Client: The surface this binder covers belongs to an S24 family peptidase from Piscirickettsia salmonis. It is made of strands and loops, with greasy patches set among charged side chains.
The target sequence is: MRYVWSNAKNVTNKCFATEQKDSSMSPIIPIDSLLIIDPSKEARDGDYILLLVGKNILLRRYLDAGDTKYYELLNPKFDGIKKEMTKKNRILGVTISVELKL
The starting nanobody sequence is: QVQLQESGGGLVQTGGSLRLSCKASGRIFRNSSMAWSRQAPGKQREFVASIILRFGYTYYSGSVKGRFTVSRDNAKETVYLQMNDLKPEDSAVYYCAALVSLVDRGRLRVRRYWGRGTQVTVSS

The two are predicted to dock like this:
Amino acid sequence: MRYVWSNAKNVTNKCFATEQKDSSMSPIIPIDSLLIIDPSKEARDGDYILLLVGKNILLRRYLDAGDTKYYELLNPKFDGIKKEMTKKNRILGVTISVELKL
Amino acid sequence: QVQLQESGGGLVQTGGSLRLSCKASGRIFRNSSMAWSRQAPGKQREFVASIILRFGYTYYSGSVKGRFTVSRDNAKETVYLQMNDLKPEDSAVYYCAALVSLVDRGRLRVRRYWGRGTQVTVSS
Repeated sequence: MRYVWSNAKNVTNKCFATEQKDSSMSPIIPIDSLLIIDPSKEARDGDYILLLVGKNILLRRYLDAGDTKYYELLNPKFDGIKKEMTKKNRILGVTISVELKL
Repeated sequence: QVQLQESGGGLVQTGGSLRLSCKASGRIFRNSSMAWSRQAPGKQREFVASIILRFGYTYYSGSVKGRFTVSRDNAKETVYLQMNDLKPEDSAVYYCAALVSLVDRGRLRVRRYWGRGTQVTVSS
């Protein structure tokens, strides 16, 4: 039996954990990093968000340029690094902690 | 405390379908995510699909996208993997896993649980 305490602070009972499963945020947030998500928190410029894009749940960086909001991935090997958010892009929660796998 | 039991594996011909189930014992739903992984002989375990139980949102590996569908029945505390258009390279032991979280004294405790696996064999 192994429990791991998260480094996350101000955790509520709505928070949950998931894992990064693709390389879109590599190397900054590597595959298998533990993500602590707060679905009740409002996204602010520079936050990492869990985002619905098409049919997939993906981790992205949120950018708020005032009139227009964007999401971006951090791996430059991907095409289309920065995209304008649409009504089809639902924010599921804000990442409040990222814990690397060693 | 949490036990995961897979079922529904078996032998099927190429192009066929199978539906796997993963039943959880214990109170894991709402603040958990669940995933399917698979391991063929001599290969490393690889990710197949996941679901965030609270919201029902899913993620699929590229190798199964469009052919496999993960779903949930929260009342039965069960996650399903519908596998369509099966290929010989899908043959593996399929494992379900849960990433279970609990808030304790203002901090998040996280634990991973694995099932025992169920064999899927796809013949030519």
Both chains are numbered sequentially as shown, not by an antibody scheme. How does the nanobody sit on this surface?

Consultant: Its CDR3 runs along the target's first residues, with backbone hydrogen bonds from Leu108 to target Ser6 and from Val110 to target Val4. CDR3 Leu99 reaches target Ala17 and Leu34, while Arg112 forms a salt bridge with target Glu19. CDR2 covers another greasy patch: Ile52 and Phe55 rest on target Phe16, and Tyr57 lies against target Leu52, Ile57 and Leu92. Everything said here about structure and binding is computed, not measured in a laboratory.

Client: Start in CDR3, with Leu108Phe and Arg109Trp together. How does that variant compare with the starting design?

Consultant: It is predicted to strengthen binding, so both substitutions enter the incumbent. Phe108 keeps the backbone bond to target Ser6 and extends its contacts to target Cys15, Phe16 and Ala17. Trp109 stays against target Trp5 but gives up Tyr3. The larger greasy side chain at 108 probably suits this patch, though the pair was not separated.

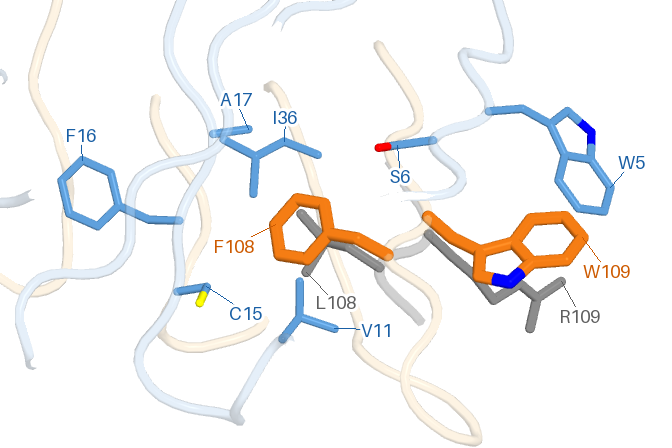
Leu108Phe and Arg109Trp, with the old side chains in gray, the new ones in orange and target residues including Trp5, Cys15, Phe16 and Ile36 in blue. These views use one predicted model apiece and draw its polar contacts as dashes; the description keeps to bonds found in a majority of the models.

Client: Now Tyr59Ala at the edge of CDR2, along with Tyr113Phe at the end of CDR3. What changes?

Consultant: Hardly anything: the variant is expected to bind about as well as the incumbent, which stays as it is. Tyr59 had rested on target Lys21, Asn56 and Ile57 and hydrogen-bonded to target Asp22; Ala59 has only a slight touch on Ile57. Residue 113 has little contact either way. The likely reading is that Tyr59's polar, exposed contacts contribute little.

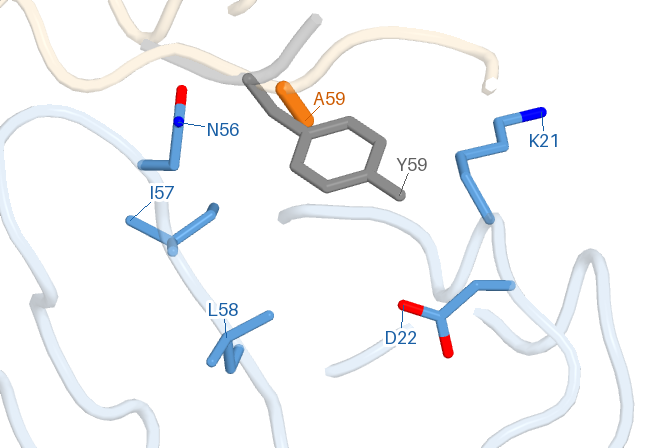
Tyr59Ala beside target residues Lys21, Asp22, Asn56, Ile57 and Leu58.

Client: What about Ile52Phe alone, in the middle of CDR2?

Consultant: This one is predicted to weaken binding, and the incumbent keeps Ile52. Phe52 still meets target Phe16 and Ile57 and adds Thr18, so its own contacts don't explain the result. Its neighbors do lose some: Arg54 leaves target Lys14, Phe55 leaves Pro39, and Thr58 drops its hydrogen bond to the Lys55 backbone. Perhaps the bulkier ring disturbs the loop.

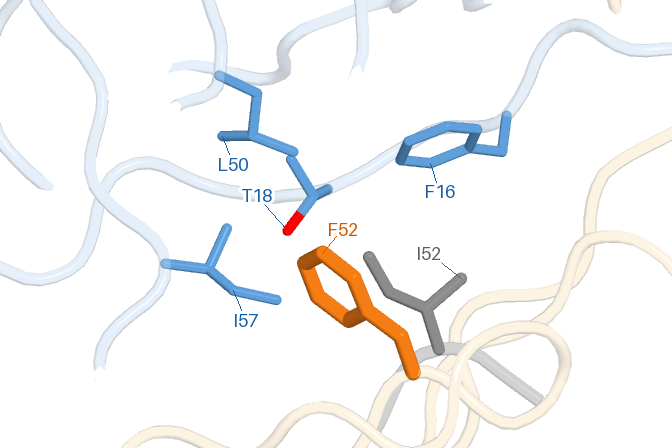
Ile52Phe beside target residues Phe16, Thr18, Leu50 and Ile57.

Client: Take Tyr57Ile in CDR2 together with Arg112Asp in CDR3. The first swaps an aromatic side chain for an aliphatic one; the second reverses a charge.

Consultant: Together they are expected to make a weaker binder, so neither is kept. Ile57 still covers target Leu52, Ile57 and Leu92. Asp112 gives up the salt bridge with target Glu19 and pairs with target Arg2 instead. Loss of the aromatic ring, loss of the Glu19 pairing, or both could be responsible; the variant can't tell them apart.

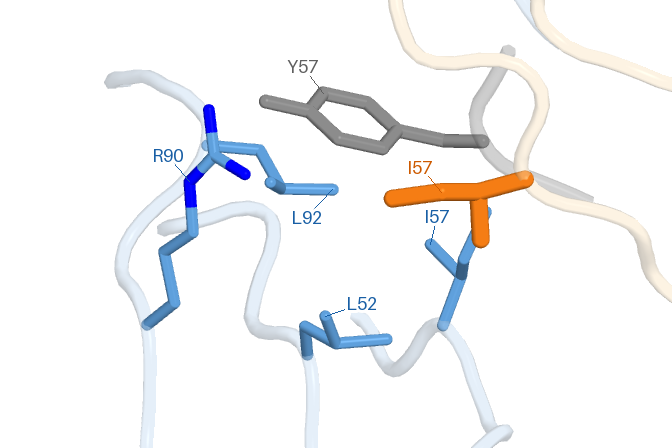
Tyr57Ile beside target residues Leu52, Ile57, Arg90 and Leu92.

Client: Next is Val110Tyr, a single substitution in the CDR3 stretch that pairs with the target's backbone.

Consultant: Binding is predicted to strengthen, and Tyr110 joins the incumbent. The backbone bond to target Val4 and the contact with Leu34 remain. The new side chain also covers Val4 and hydrogen-bonds to target Glu99. A large aromatic residue with a polar end plausibly suits a spot that offers both greasy and charged partners.

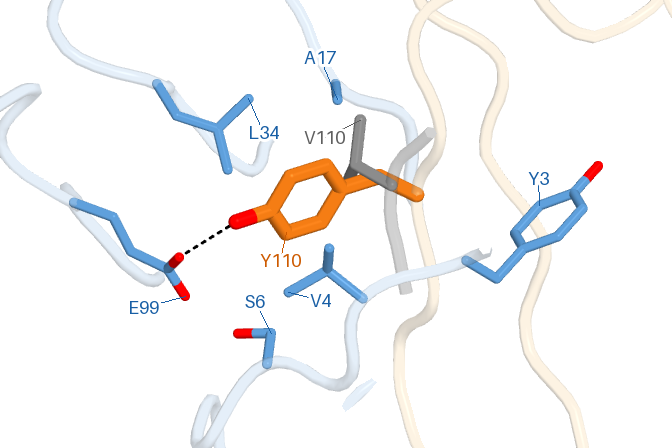
Val110Tyr beside target residues Tyr3, Val4, Ser6, Ala17, Leu34 and Glu99.

Client: Back to position 52, this time with Ile52His, paired with Arg107Met in CDR3.

Consultant: The variant is predicted to weaken binding severely, and the incumbent stands. His52 holds on to target Phe16 but loses Ile57, and Arg54 loses its hydrogen bond to the Lys14 backbone. Met107 stays on target Trp5, much as Arg107 did. A polar side chain in place of a greasy one at 52 is the likelier cause, though the pairing leaves that unproven.

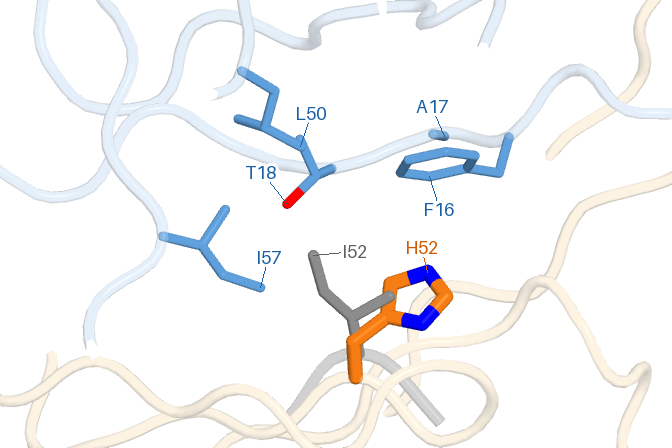
Ile52His beside target residues Phe16, Ala17, Thr18, Leu50 and Ile57.

Client: Consider three at once: Tyr59Ala again, with Leu102Gly and Asp104Asn in CDR3.

Consultant: As a set they are expected to give a stronger binder, and all three are carried forward. Ala59 again gives up the contacts with target Lys21 and Asp22. Gly102 no longer touches target Tyr3, whereas Asn104 settles against target Trp5. Ser101 gains a hydrogen bond to the Ala17 backbone, perhaps because glycine frees the loop beside it. Which substitution matters most is unresolved.

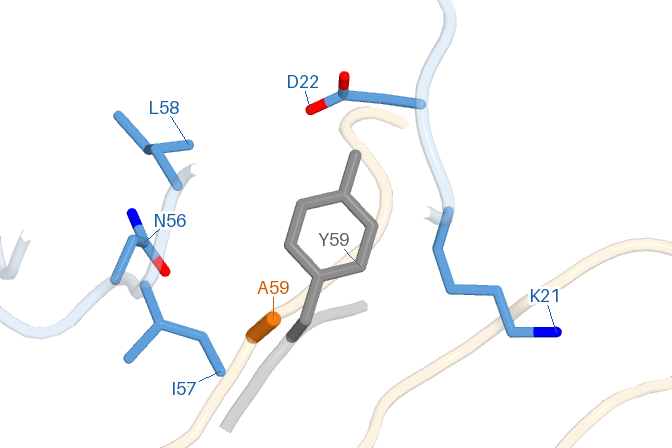
Tyr59Ala beside target residues Lys21, Asp22, Asn56, Ile57 and Leu58.

Client: CDR1 has been quiet so far. What does Ser33Val do there?

Consultant: It is predicted to strengthen binding, and Val33 enters the incumbent. Ser33 only grazed target Ala17 and Thr18; Val33 sits firmly on Phe16 and Thr18. Phe55 also picks up target Pro39 and Leu92, although Ile52 loses Ile57. A small greasy side chain probably suits this spot beside Phe16 better than a polar one.

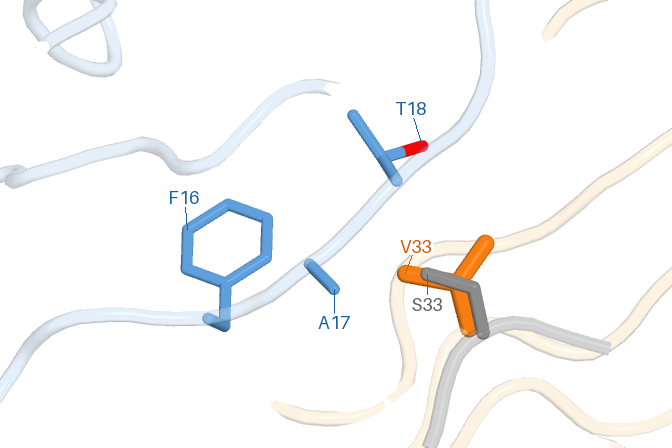
Ser33Val beside target residues Phe16, Ala17 and Thr18.

Client: Then Ile52Met in CDR2 with Ser101Arg in CDR3?

Consultant: Binding is predicted to weaken severely, so Ile52 and Ser101 both stay. Neither new side chain can be placed with confidence, which leaves little to read from its contacts. What goes missing is clearer: Ile52's hold on target Phe16, and Ser101's contact and hydrogen bond at Ala17. Long, flexible side chains may fit poorly at these positions, but the two effects are not separated.

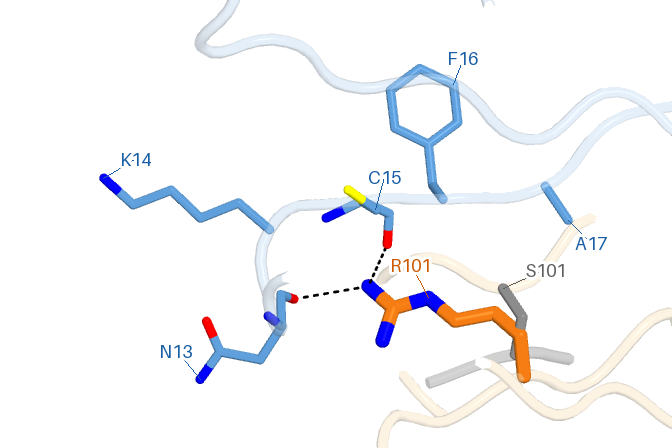
Ser101Arg beside target residues Asn13, Lys14, Cys15, Phe16 and Ala17.

Client: How about Arg54Ile in CDR2 with Arg112Lys in CDR3, one removing a charge and the other keeping it?

Consultant: No real change is expected, and the incumbent is left alone. Ile54 loses the hydrogen bond to the Lys14 backbone and finds no steady partner. Lys112 keeps the salt bridge with target Glu19, though it sits near the like charges of target Lys21 and Lys101. Holding a positive charge opposite Glu19 may be what keeps 112 acceptable.

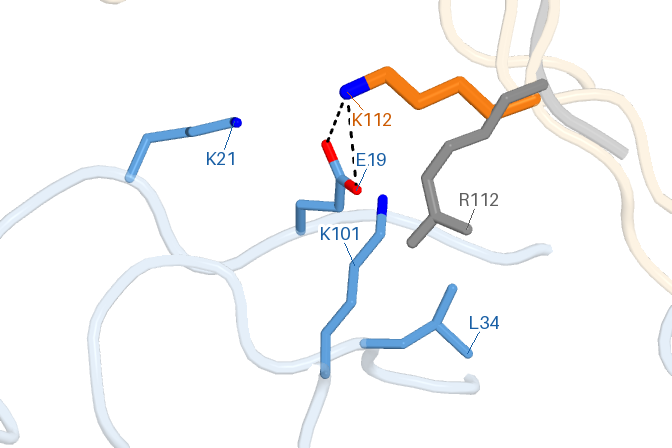
Arg112Lys beside target residues Glu19, Lys21, Leu34 and Lys101.

Client: Position 110 again: Tyr110Leu, on its own.

Consultant: The prediction is a much weaker binder, and Tyr110 remains. Leu110 keeps the backbone bond to target Val4 and still touches Val4 and Leu34, but it cannot make the hydrogen bond to Glu99. Phe55 also loses target Pro39 and Leu92. Leucine is greasy yet lacks the aromatic ring and the polar end, and one or both seem to matter here.

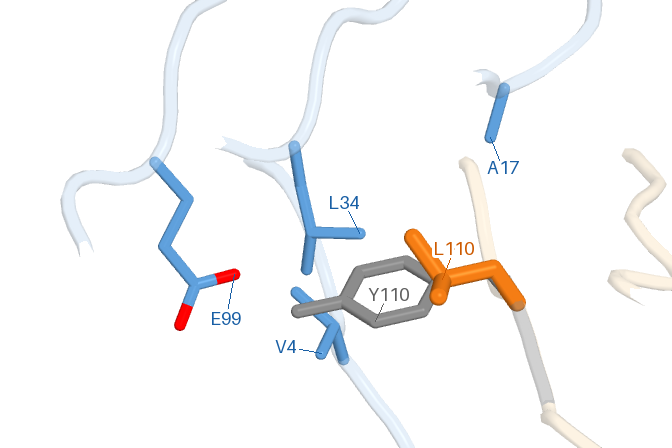
Tyr110Leu beside target residues Val4, Ala17, Leu34 and Glu99.

Client: Now Thr58Ser in CDR2, with Phe108Leu returning position 108 to its original residue.

Consultant: This variant is expected to be a stronger binder, and both substitutions are carried forward. Ser58 drops the side-chain bond to the Lys55 backbone but keeps its backbone pairing with target Ile57. Leu108 still covers target Ser6, Cys15, Phe16 and Ile36, losing only Ala17. Tyr110 also loses its bond to Glu99, so that bond alone can't account for the tyrosine's value. The contacts don't explain the gain.

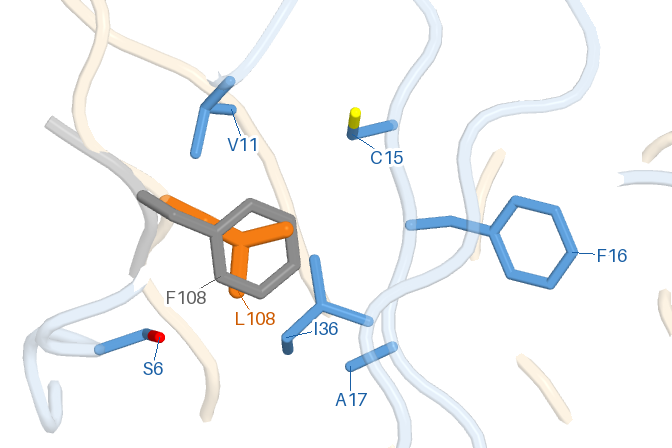
Phe108Leu beside target residues Ser6, Val11, Cys15, Phe16, Ala17 and Ile36.

Client: Three in CDR3 next: Arg107Leu, Leu108Gly and Arg111Ile.

Consultant: Together they are predicted to weaken binding severely, and none is kept. Gly108 loses the backbone bond to target Ser6 and the cover over Cys15, Phe16 and Ile36. Leu107 and Ile111 make only faint contact, and Trp109 comes away from target Trp5. Losing the greasy side chain at 108 is a likely contributor, but the shares can't be divided.

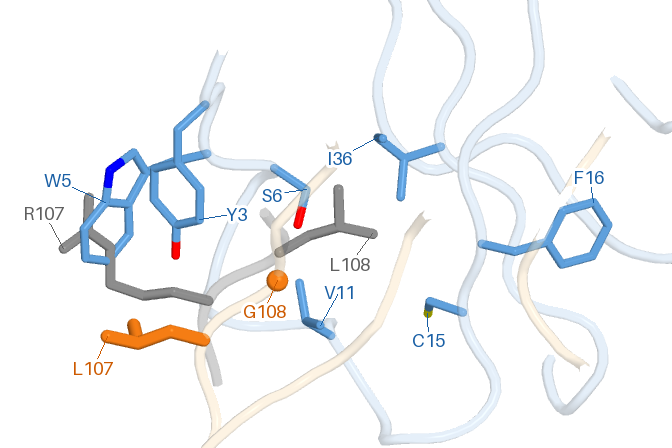
Leu108Gly and Arg107Leu beside target residues including Tyr3, Trp5, Cys15, Phe16 and Ile36.

Client: And Ile52Arg, by itself?

Consultant: A much weaker binder is predicted, so Ile52 stays. Arg52 does touch target Phe16 and Ile57, but Phe55 leaves Phe16, Val33 leaves Thr18, and Arg54 loses its bond to the Lys14 backbone. A long charged side chain is probably a poor match for this greasy patch.

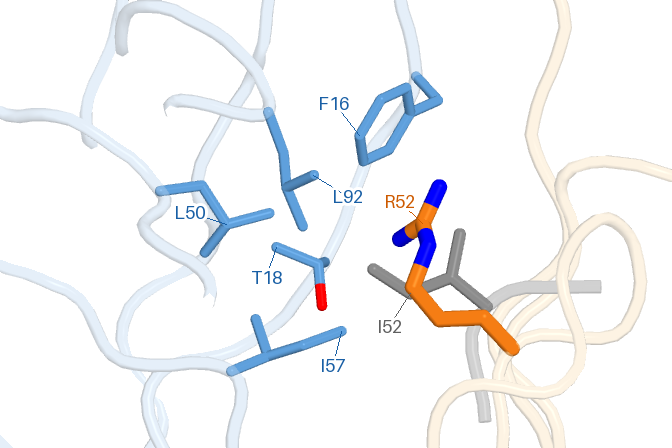
Ile52Arg beside target residues Phe16, Thr18, Leu50, Ile57 and Leu92.

Client: What of Ser58Tyr, putting a large ring where the incumbent has a small side chain?

Consultant: It is expected to be a weaker binder, and Ser58 is retained. The backbone pairing with target Ile57 survives and another with Lys55 appears, so the contacts don't explain the loss. Size may be the problem.

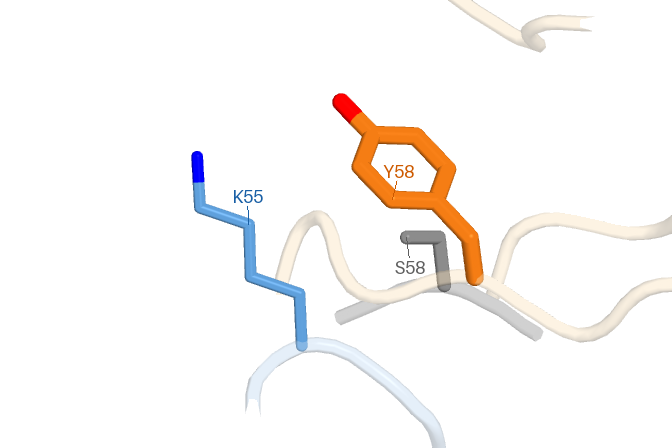
Ser58Tyr beside target residue Lys55.

Client: Finally, Val33Ser in CDR1 with Tyr57Phe in CDR2?

Consultant: The pair is predicted to weaken binding, and the incumbent keeps Val33 and Tyr57. Ser33 swaps greasy contact with target Thr18 for a hydrogen bond. Phe57 keeps target Leu52, Ile57 and Leu92 but loses its hydrogen bond to Arg90. Either loss could contribute.

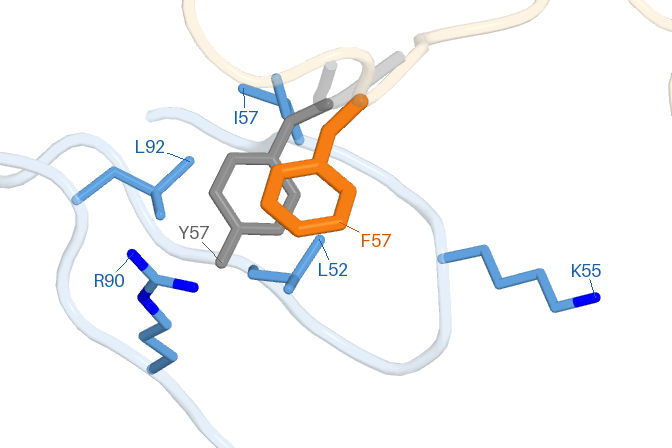
Tyr57Phe beside target residues Leu52, Lys55, Ile57, Arg90 and Leu92.

Client: So which design comes out on top, and what does it teach about this target?

Consultant: The best is the variant that brought in Ser58 and Leu108, predicted to be a far stronger binder than the starting design.
Its sequence is: QVQLQESGGGLVQTGGSLRLSCKASGRIFRNSVMAWSRQAPGKQREFVASIILRFGYSAYSGSVKGRFTVSRDNAKETVYLQMNDLKPEDSAVYYCAALVSGVNRGRLWYRRYWGRGTQVTVSS

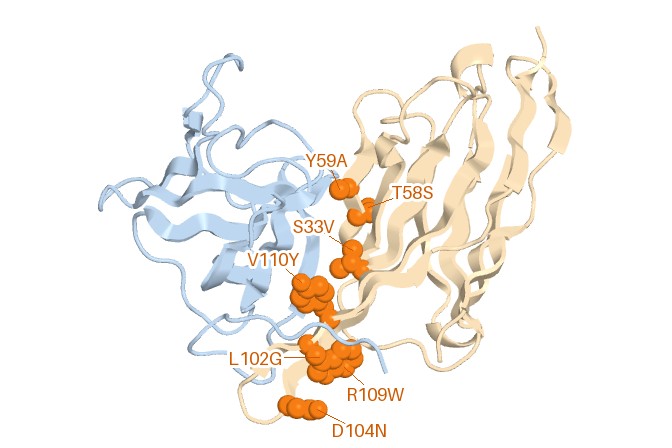
The whole final complex, with the target in pale blue, the binder in pale orange and the side chains that differ from the start as orange spheres.

Client: What, then, does this target want from a binder?

Consultant: The predictions favor greasy side chains of the right size around target Phe16. Valine at 33 beats serine when tested alone. Isoleucine at 52 is the firmest demand: phenylalanine and arginine each fail alone, and histidine and methionine fail in company. At 108, phenylalanine and leucine both serve, while glycine appears only in a failing group.

Near target Val4 and Leu34, position 110 wants tyrosine; valine and leucine are each predicted to be weaker there. Tyrosine also looks best at 57, over Leu52, Ile57 and Leu92, though both replacements were tested with other changes. Position 58 is better small than as tyrosine, with serine against threonine unsettled.

Opposite target Glu19, a positive charge at 112 is the sensible choice: lysine is tolerated, and aspartate occurs only in a weaker pair. Position 59 can give up its tyrosine for alanine. Serine at 101 is worth keeping, with less certainty, since arginine there was tested only alongside a change at 52. What to avoid, above all, is polar, charged or oversized side chains at 52, and trading away the ring at 110.